The target was a protein-tyrosine-phosphatase from Breoghania.

Target sequence: MCNVLFVCPDNAVLGPMAEACLNRAACGEMRAFSAAVHPAGRLHPRVERLLRGRGHATDALQPKSWEIFALPHAPAPDLLIGLGLRLPFVEPEWNGHPQRRHWHLTALDGDPAAGDIPALYQAIKTAVSDFLLDENGPPMRRAG

Starting nanobody, numbered sequentially along the chain: EVQLVESGGGLVQAGGSLRLSCVASGISANLNFMAWYRQPPGNERDWVATIIDDFLSYADSVKGRFTVSRDNAKNTLYLQMNSLEPEDTATYYCWDLQRQIWGQGTLVTVSS

Computed backbone of the complex, before any changes:
């Protein structure tokens, strides 16, 4: 099981969409989570409506601090993916040694909450699909 | 301010079952990022289980016997404890991972 942590500005828009899309597509070999450096108070209402309309469960998509994933007995990230931000120089002390990536979302122009939420969702869905098909995708065991 | 109150503890025979509740109260209370700990008499608190959204993890000593669940409509976290053993005797606490607050605890005594 590969743990993927999406890190985004507020965990109310980009991260929840990426988490939902990856968990739907990944077929059980990896588990996505999302978090923020500065989490919002709640999932953005337009994001919640869109995800429900696309058949995603939203009850487990509450904004949270990325520091939770460095606590004892939390799922340790294997891969950090920055969405809509560059990962800060100062990171929590992870329980493992995650790889780090950044996704450029062509639909993102400024504040995600002020943008075109459906377009952002489609860009994220495409990024997830590309990620799963690419040799530079999730950390994988080198087994024949 | 969020407060956590555990309940459901009591005396139970070995092999029996109990369900503990942890009720959260306060503005913006939620139970998405929680853990259960237990403190046996005269000992340190031991980790029992963690729930982060729908991710669940259990201590090896309780796997297959204990189950965490959550009812966000009632702001209640549950710990279902089956096949109880005398070594499960402890005060059980819920803990909020993000707010870093503890409940007051509920005592479980398992007699042989």
């Amino acid at each position: 099981m590969c743990n993927v942590l999406f890190v985004c500005p507020d965990n109310a828009v980009l991260g929840p969409m990426a988490e939902a899309c990856l968990n739907r597509a990944a077929c059980g070999e990896m588990r996505a989570f999302s978090a923020a450096v500065h989490p919002a108070g709640r999932l953005h209402p337009r994001v919640e409506r869109l995800l429900r309309g696309r058949g995603h469960a939203t009850d487990a998509l509450q904004p949270k601090s990325w520091e939770i994933f460095a606590l004892p007995h939390a799922p340790a990230p294997d891969l950090l993916i920055g969405l809509g931000l560059r990962l800060p120089f100062v990171e929590p002390e992870w329980n493992g040694h995650p790889q780090r990536r950044h996704w450029h979302l062509t639909a993102l122009d400024g504040d995600p909450a002020a943008g075109d939420i459906p377009a952002l969702y489609q860009a994220i869905k495409t990024a997830v699909s590309d990620f799963l098909l690419d040799e530079n995708g999730p950390p994988m065991r080198r087994a024949g | 301010e969020v407060q956590l109150v555990e309940s459901g503890g009591g005396l139970v025979q070995a092999g029996g079952s109990l369900r503990l509740s942890c009720v959260a109260s306060g503005i913006s209370a939620n139970l998405n990022f929680m853990a259960w700990y237990r403190q046996p008499p005269g000992n340190e608190r031991d980790w029992v289980a963690t729930i982060i959204d729908d991710f669940l993890s259990y201590a090896d000593s309780v796997k297959g016997r204990f189950t965490v669940s959550r009812d966000n409509a009632k702001n209640t976290l549950y710990l279902q404890m089956n096949s109880l053993e005398p070594e499960d005797t402890a005060t059980y606490y819920c803990w909020d991972l993000q707010r870093q607050i503890w409940g007051q605890g509920t005592l479980v005594t398992v007699s042989s």

All structures and binding effects described here were predicted by computation, and none was measured.

## Variant 1: Asp54→Tyr

Swapping Asp54→Tyr in the binder's CDR2 left predicted binding essentially unchanged. The aspartate had formed a salt bridge with target Arg31. Tyrosine instead hydrogen-bonded to target Asp59 and lay against Asp59 and Ala60, while binder Phe55 picked up contact with the arginine. The new interactions may have roughly repaid the lost charge pair. The starting design remained the parent.

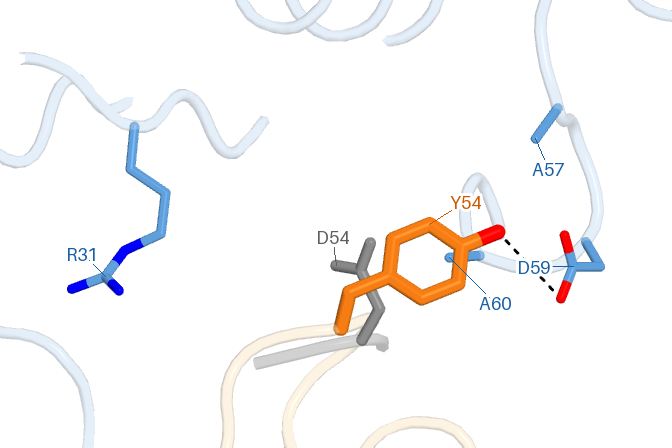
Asp54→Tyr with the old side chain in gray, the new one in orange, and target Arg31, Ala57, Asp59 and Ala60 in blue. Only one of the repeated predictions is pictured each time, with dashes for its possible hydrogen bonds; a bond that most other predictions lack is treated as absent in the text.

## Variant 2: Ile52→His

Predicted binding was sharply reduced by Ile52→His, also in CDR2. Isoleucine had sat against a hydrophobic patch made of target Ile68 and Phe69, in a helix, and Ala74 and Pro75, in a loop. With histidine, the binder could not be placed reliably, so its contacts were unknown. A flat, polar ring probably suited this greasy surface poorly, and Ile52 stayed.

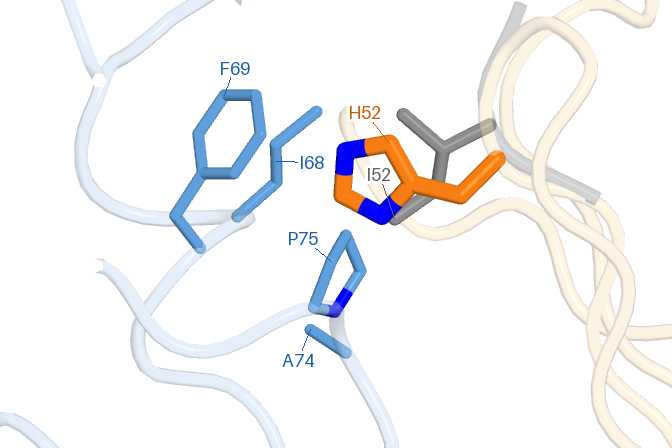
Ile52→His beside target Ile68, Phe69, Ala74 and Pro75.

## Variant 3: Asp53→Phe

The CDR2 swap Asp53→Phe greatly reduced predicted binding and was dropped. Asp53 had occupied mixed surroundings on the target, forming a salt bridge with Lys64 and touching Ala60, but lying near the like charge of Glu19. The variant gave no dependable model of the complex. The ring may have been too bulky for the site, or may have offered nothing in place of the salt bridge.

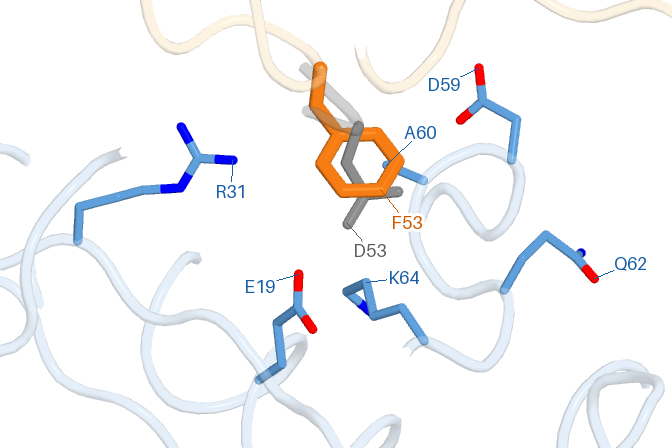
Asp53→Phe among target residues including Glu19, Ala60 and Lys64.

## Variant 4: Phe55→Leu

With Phe55→Leu in CDR2, predicted binding was strongly reduced. The phenylalanine had rested on target Phe33, in a strand, and on target Pro75, both natural partners for an aromatic ring. No trustworthy bound arrangement emerged with leucine. This parent may have depended on the ring's broad surface to hold its position, and it kept Phe55.

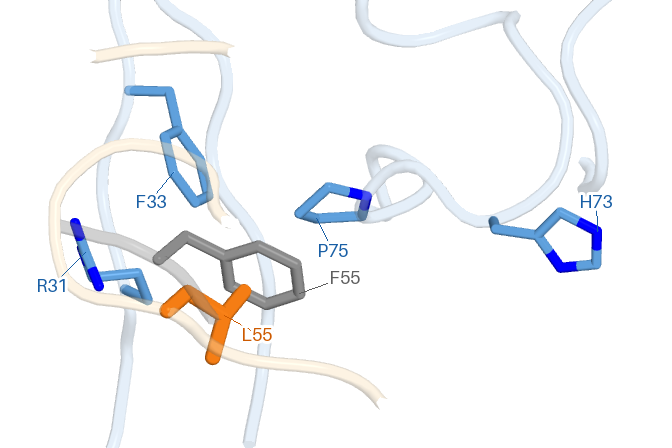
Phe55→Leu with target Arg31, Phe33, His73 and Pro75.

## Variant 5: Ile52→Val

Shortening a CDR2 side chain by Ile52→Val left predicted binding about the same. On the target, valine still reached Phe69 and Pro75, gave up Ile68 and Ala74, and added Phe33. Elsewhere, binder Thr50 gained a hydrogen bond to the backbone of target His73, while binder Gln98 lost one to the backbone of target Ser65. The patch appeared to accept a smaller residue that was still hydrophobic, but the swap was not carried forward.

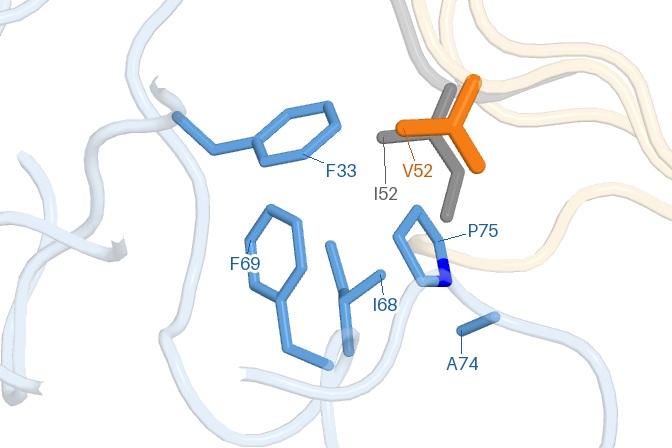
Ile52→Val near target Phe33, Ile68, Phe69, Ala74 and Pro75.

## Variant 6: Gln100→Phe

In CDR3, Gln100→Phe caused a large reduction in predicted binding. The glutamine had made no consistent contact with the target, and the variant's position on the target was uncertain, so contacts did not explain the loss. An effect on the shape of CDR3 was one possibility. Gln100 was retained.

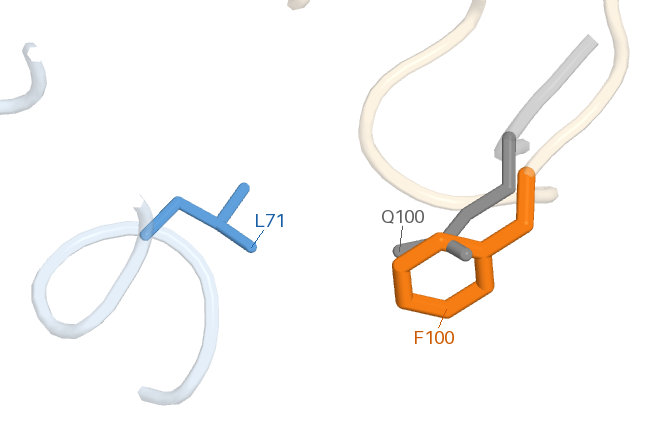
Gln100→Phe shown with target Leu71.

## Variant 7: Gln98→Tyr

Predicted binding was reduced by the CDR3 swap Gln98→Tyr. Glutamine had touched target Lys64 and Ile68 and hydrogen-bonded to the backbone of target Ser65. Tyrosine kept only the Lys64 contact, and binder Phe33 also came away from target Ile68. The large ring seemed to loosen the local fit without adding anything, so the parent stood.

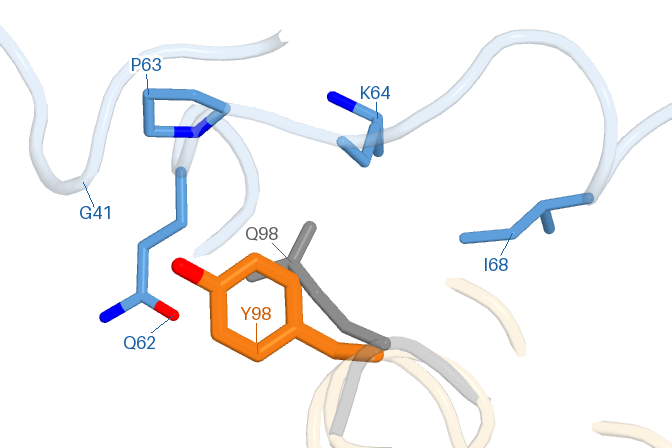
Gln98→Tyr near target Gln62, Pro63, Lys64 and Ile68, with the old binder laid onto the new pose.

## Variant 8: Asn32→Phe

The CDR1 swap Asn32→Phe improved predicted binding. Asparagine had touched target Gln62, whereas phenylalanine lay on Asp59 and Ala60 in the same loop. The ring plausibly buried more surface there, since a small alanine leaves room for a flat side chain to approach.

Other binder contacts shifted and may have contributed. Asp53 gained a salt bridge with target Arg31, Phe55 traded target Phe33 for Ala74, and the hydrogen bond from Gln98 moved along the target backbone from Ser65 to Pro63. Binder Phe33 lost target Ile68. This variant became the parent.

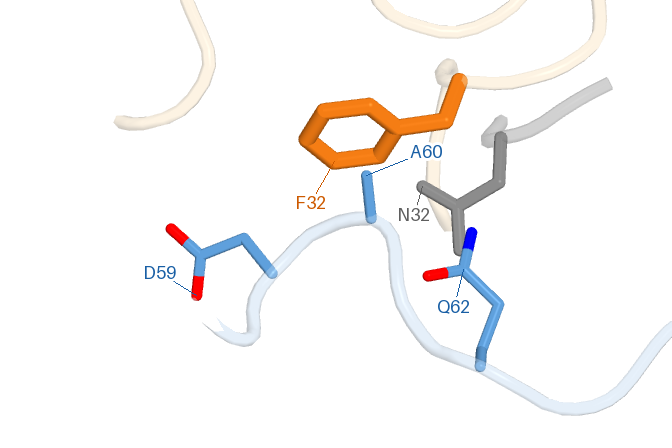
Asn32→Phe alongside target Asp59, Ala60 and Gln62.

## Variant 9: Phe33→Tyr and Asp53→Ile

Made together, Phe33→Tyr in CDR1 and Asp53→Ile in CDR2 improved predicted binding. Binder Phe33 had touched only target Lys64, while tyrosine also reached Ile68 and Phe69. At position 53, isoleucine gave up the salt bridge with target Arg31, removed a negative charge from beside target Glu19, and settled against target Phe33 and Ala60. Binder Gln98 added a hydrogen bond to the backbone of target Gln62.

Wider hydrophobic contact and less repulsion were both plausible causes, and neither swap could be credited alone. Isoleucine may have fitted where phenylalanine had not because it is more compact, though the surrounding residues also differed. Both swaps were carried forward.

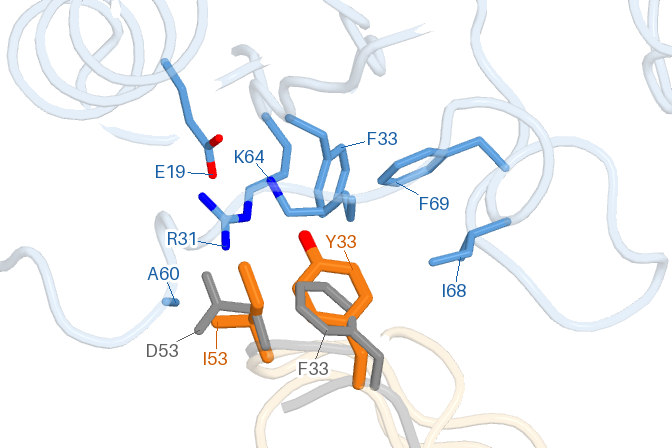
Binder swaps Phe33→Tyr and Asp53→Ile with target Glu19, Arg31, Phe33, Ala60, Lys64, Ile68 and Phe69.

## Variant 10: Tyr33→Phe and Ile52→Thr

Pairing the CDR1 reversal Tyr33→Phe with Ile52→Thr in CDR2 greatly reduced predicted binding. Ile52 had rested on target Ala74 and Pro75, but threonine found no lasting partner. The ring at binder position 33 kept target Lys64 and Ile68 and exchanged Phe69 for Gln62.

The binder also shifted on the target. Its Phe32 left target Asp59 and Ala60 for Gln62, its Ile53 lost target Phe33, and its Asp54 came near the like charge of target Glu19. Because the similarly sized valine had been tolerated earlier, threonine's polarity was a reasonable suspect, but the two swaps were not separated. Neither was kept.

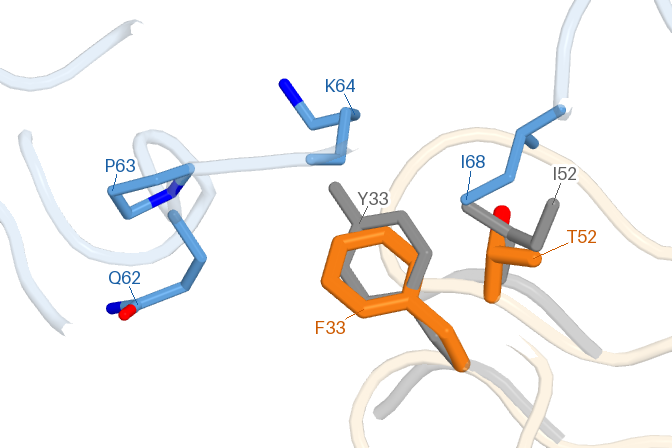
Tyr33→Phe and Ile52→Thr with target Gln62, Pro63, Lys64 and Ile68, the old binder overlaid on the new pose.

## Variant 11: Leu97→Arg

Predicted binding was much reduced after Leu97→Arg in CDR3. Leucine had touched target Ile68 in the parent. Arginine lay along target Ile68, Leu71 and Ala74 and hydrogen-bonded to the backbones of Ile68 and Pro72, while binder Thr50 engaged target His73. Against that, binder Tyr33 lost target Phe69, and binder Gln98 lost its bond to target Gln62.

The added contacts were a poor guide to the outcome. Placing a charge on a hydrophobic surface with no acidic partner may have cost more in lost hydration than the hydrogen bonds returned. Leu97 stayed.

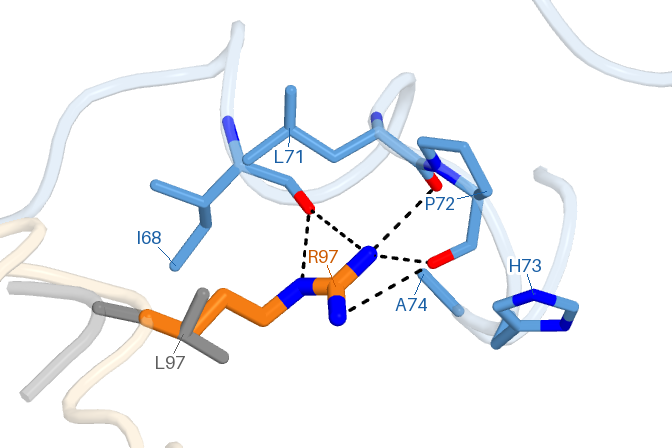
Leu97→Arg beside target Ile68, Leu71, Pro72, His73 and Ala74.

## Variant 12: Gln98→Ile

With Gln98→Ile in CDR3, predicted binding improved. Glutamine had hydrogen-bonded to the backbones of target Gln62 and Pro63, and isoleucine replaced those bonds with simple packing against target Lys64. Surface hydrogen bonds compete with water and can be worth little, while the long carbon stem of lysine can suit a hydrophobic neighbor. Tyrosine had also touched Lys64 yet fared worse on an earlier parent, so a compact aliphatic shape may have mattered. Ile98 joined the parent.

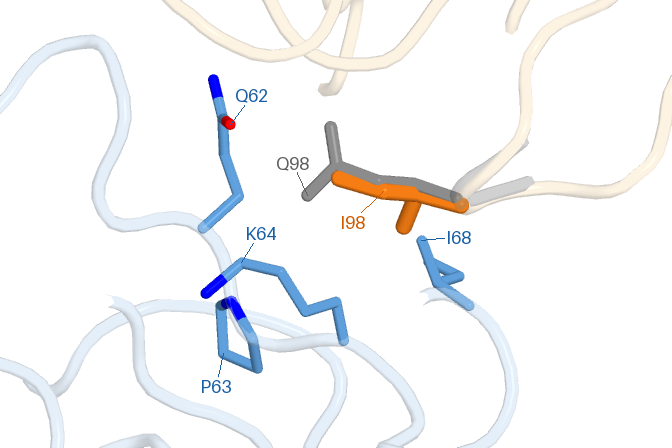
Gln98→Ile next to target Gln62, Pro63, Lys64 and Ile68.

## Variant 13: Phe55→Val

The CDR2 swap Phe55→Val made no clear difference to predicted binding. Valine kept the ring's contact with target Pro75 and touched Arg31 in place of Ala74. Binder Ser57 gained a hydrogen bond to the backbone of target His73, which may have offset the smaller side chain. The parent kept Phe55.

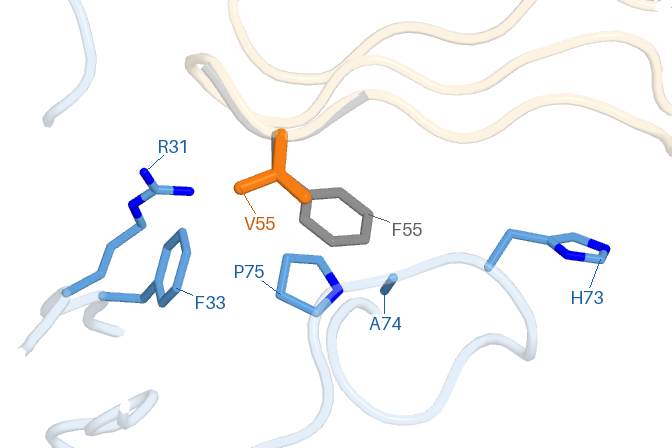
Phe55→Val among target Arg31, Phe33, His73, Ala74 and Pro75.

## Variant 14: Phe55→Leu

Repeated on the current parent, Phe55→Leu left predicted binding effectively unchanged. Leucine met target Phe33 and Pro75 where the ring had met Ala74 and Pro75. Binder Ser57 again bonded to the backbone of target His73, and binder Leu97 reached target Leu71. The same swap had been very damaging in the starting design, suggesting that the intervening changes had made the interface less reliant on this ring. Leucine was not adopted.

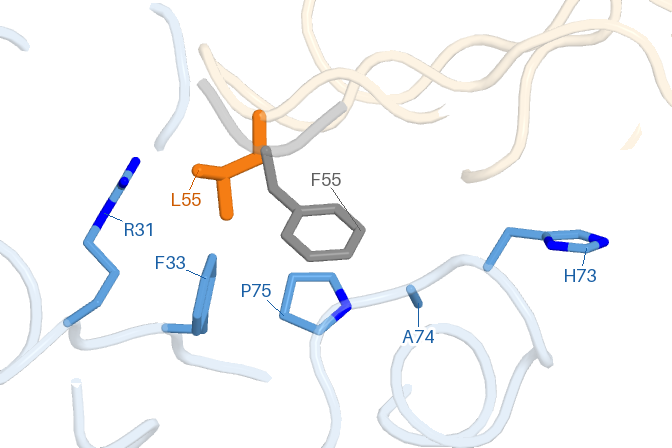
Phe55→Leu near target Arg31, Phe33, His73, Ala74 and Pro75.

## Variant 15: Tyr33→Trp

Enlarging a CDR1 ring by Tyr33→Trp sharply reduced predicted binding. Tryptophan kept tyrosine's contacts with target Lys64 and Phe69 and added target Phe33 and Ile68. Binder Asn30 and Ile98 both gained contact with target Gln62, while binder Phe55 lost target Ala74. These changes did not readily account for so large a drop, although the bulkier ring may have strained the fit. Tyr33 was retained.

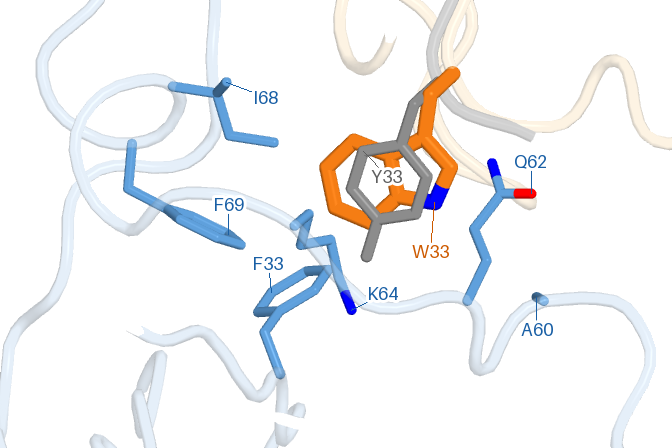
Binder Tyr33→Trp with target Phe33, Ala60, Gln62, Lys64, Ile68 and Phe69.

## Variant 16: Ser57→Asp

Predicted binding was about the same with Ser57→Asp in CDR2. Serine and aspartate each only grazed target His73, so the new charge probably stayed mostly in water. Binder Asn30, Thr50 and Leu97 gained contacts with target Gln62, His73 and Leu71, respectively, without evident benefit. The swap was not kept.

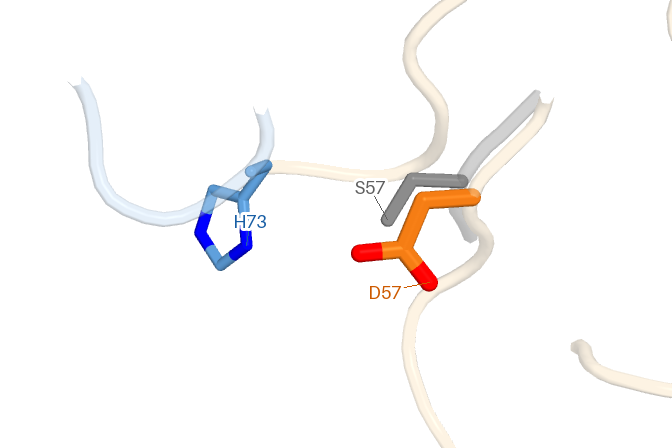
Ser57→Asp beside target His73.

## The final design

The best design was variant 12, which carried Asn32→Phe, Phe33→Tyr, Asp53→Ile and Gln98→Ile. Its predicted binding was greatly improved over the start, and its interface was modelled with confidence.

Final sequence: EVQLVESGGGLVQAGGSLRLSCVASGISANLFYMAWYRQPPGNERDWVATIIIDFLSYADSVKGRFTVSRDNAKNTLYLQMNSLEPEDTATYYCWDLIRQIWGQGTLVTVSS

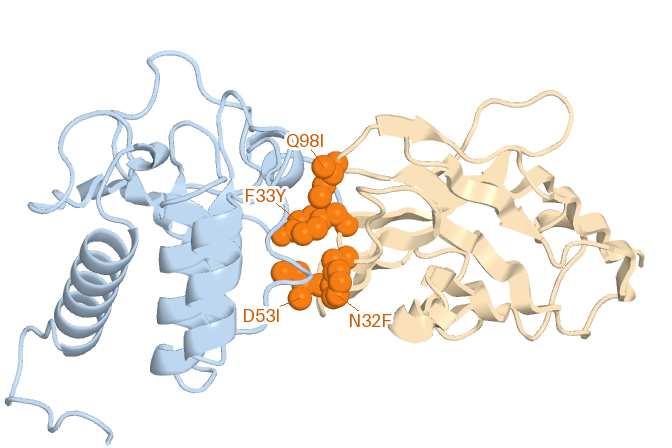
The whole final complex, with the target in pale blue, the binder in pale orange, and side chains that differ from the start as orange spheres.

## What the predictions favored

The predictions favored a largely hydrophobic interface with closely matched side-chain sizes. In CDR1, this meant aromatic rings, with binder Phe32 on target Asp59 and Ala60, and binder Tyr33 on target Lys64 and Phe69. In CDR2, it meant branched aliphatic residues, with binder Ile52 on target Phe33, Ala74 and Pro75, and binder Ile53 on target Phe33 and Ala60. The benefit of Tyr33 and Ile53 was seen only as a pair. In CDR3, binder Ile98 against target Lys64 was preferred to a hydrogen-bonding glutamine.

Around these, the binder's framework Trp47 rested on target His73, although it was never varied. Binder Asp54 paired with target Arg31, and binder Phe55 covered target Ala74 and Pro75. Valine at 52 and tyrosine at 54 were tolerated in the starting design, while valine or leucine at 55 and aspartate at 57 were tolerated in the final one.

The predictions argued against histidine at 52, and probably polar residues there generally, as well as arginine at 97. They also disfavored tryptophan at 33, phenylalanine at 53 or 100, and tyrosine at 98. Extra bulk or extra contacts alone did not ensure better predicted binding, and a swap's effect could depend on the rest of the interface.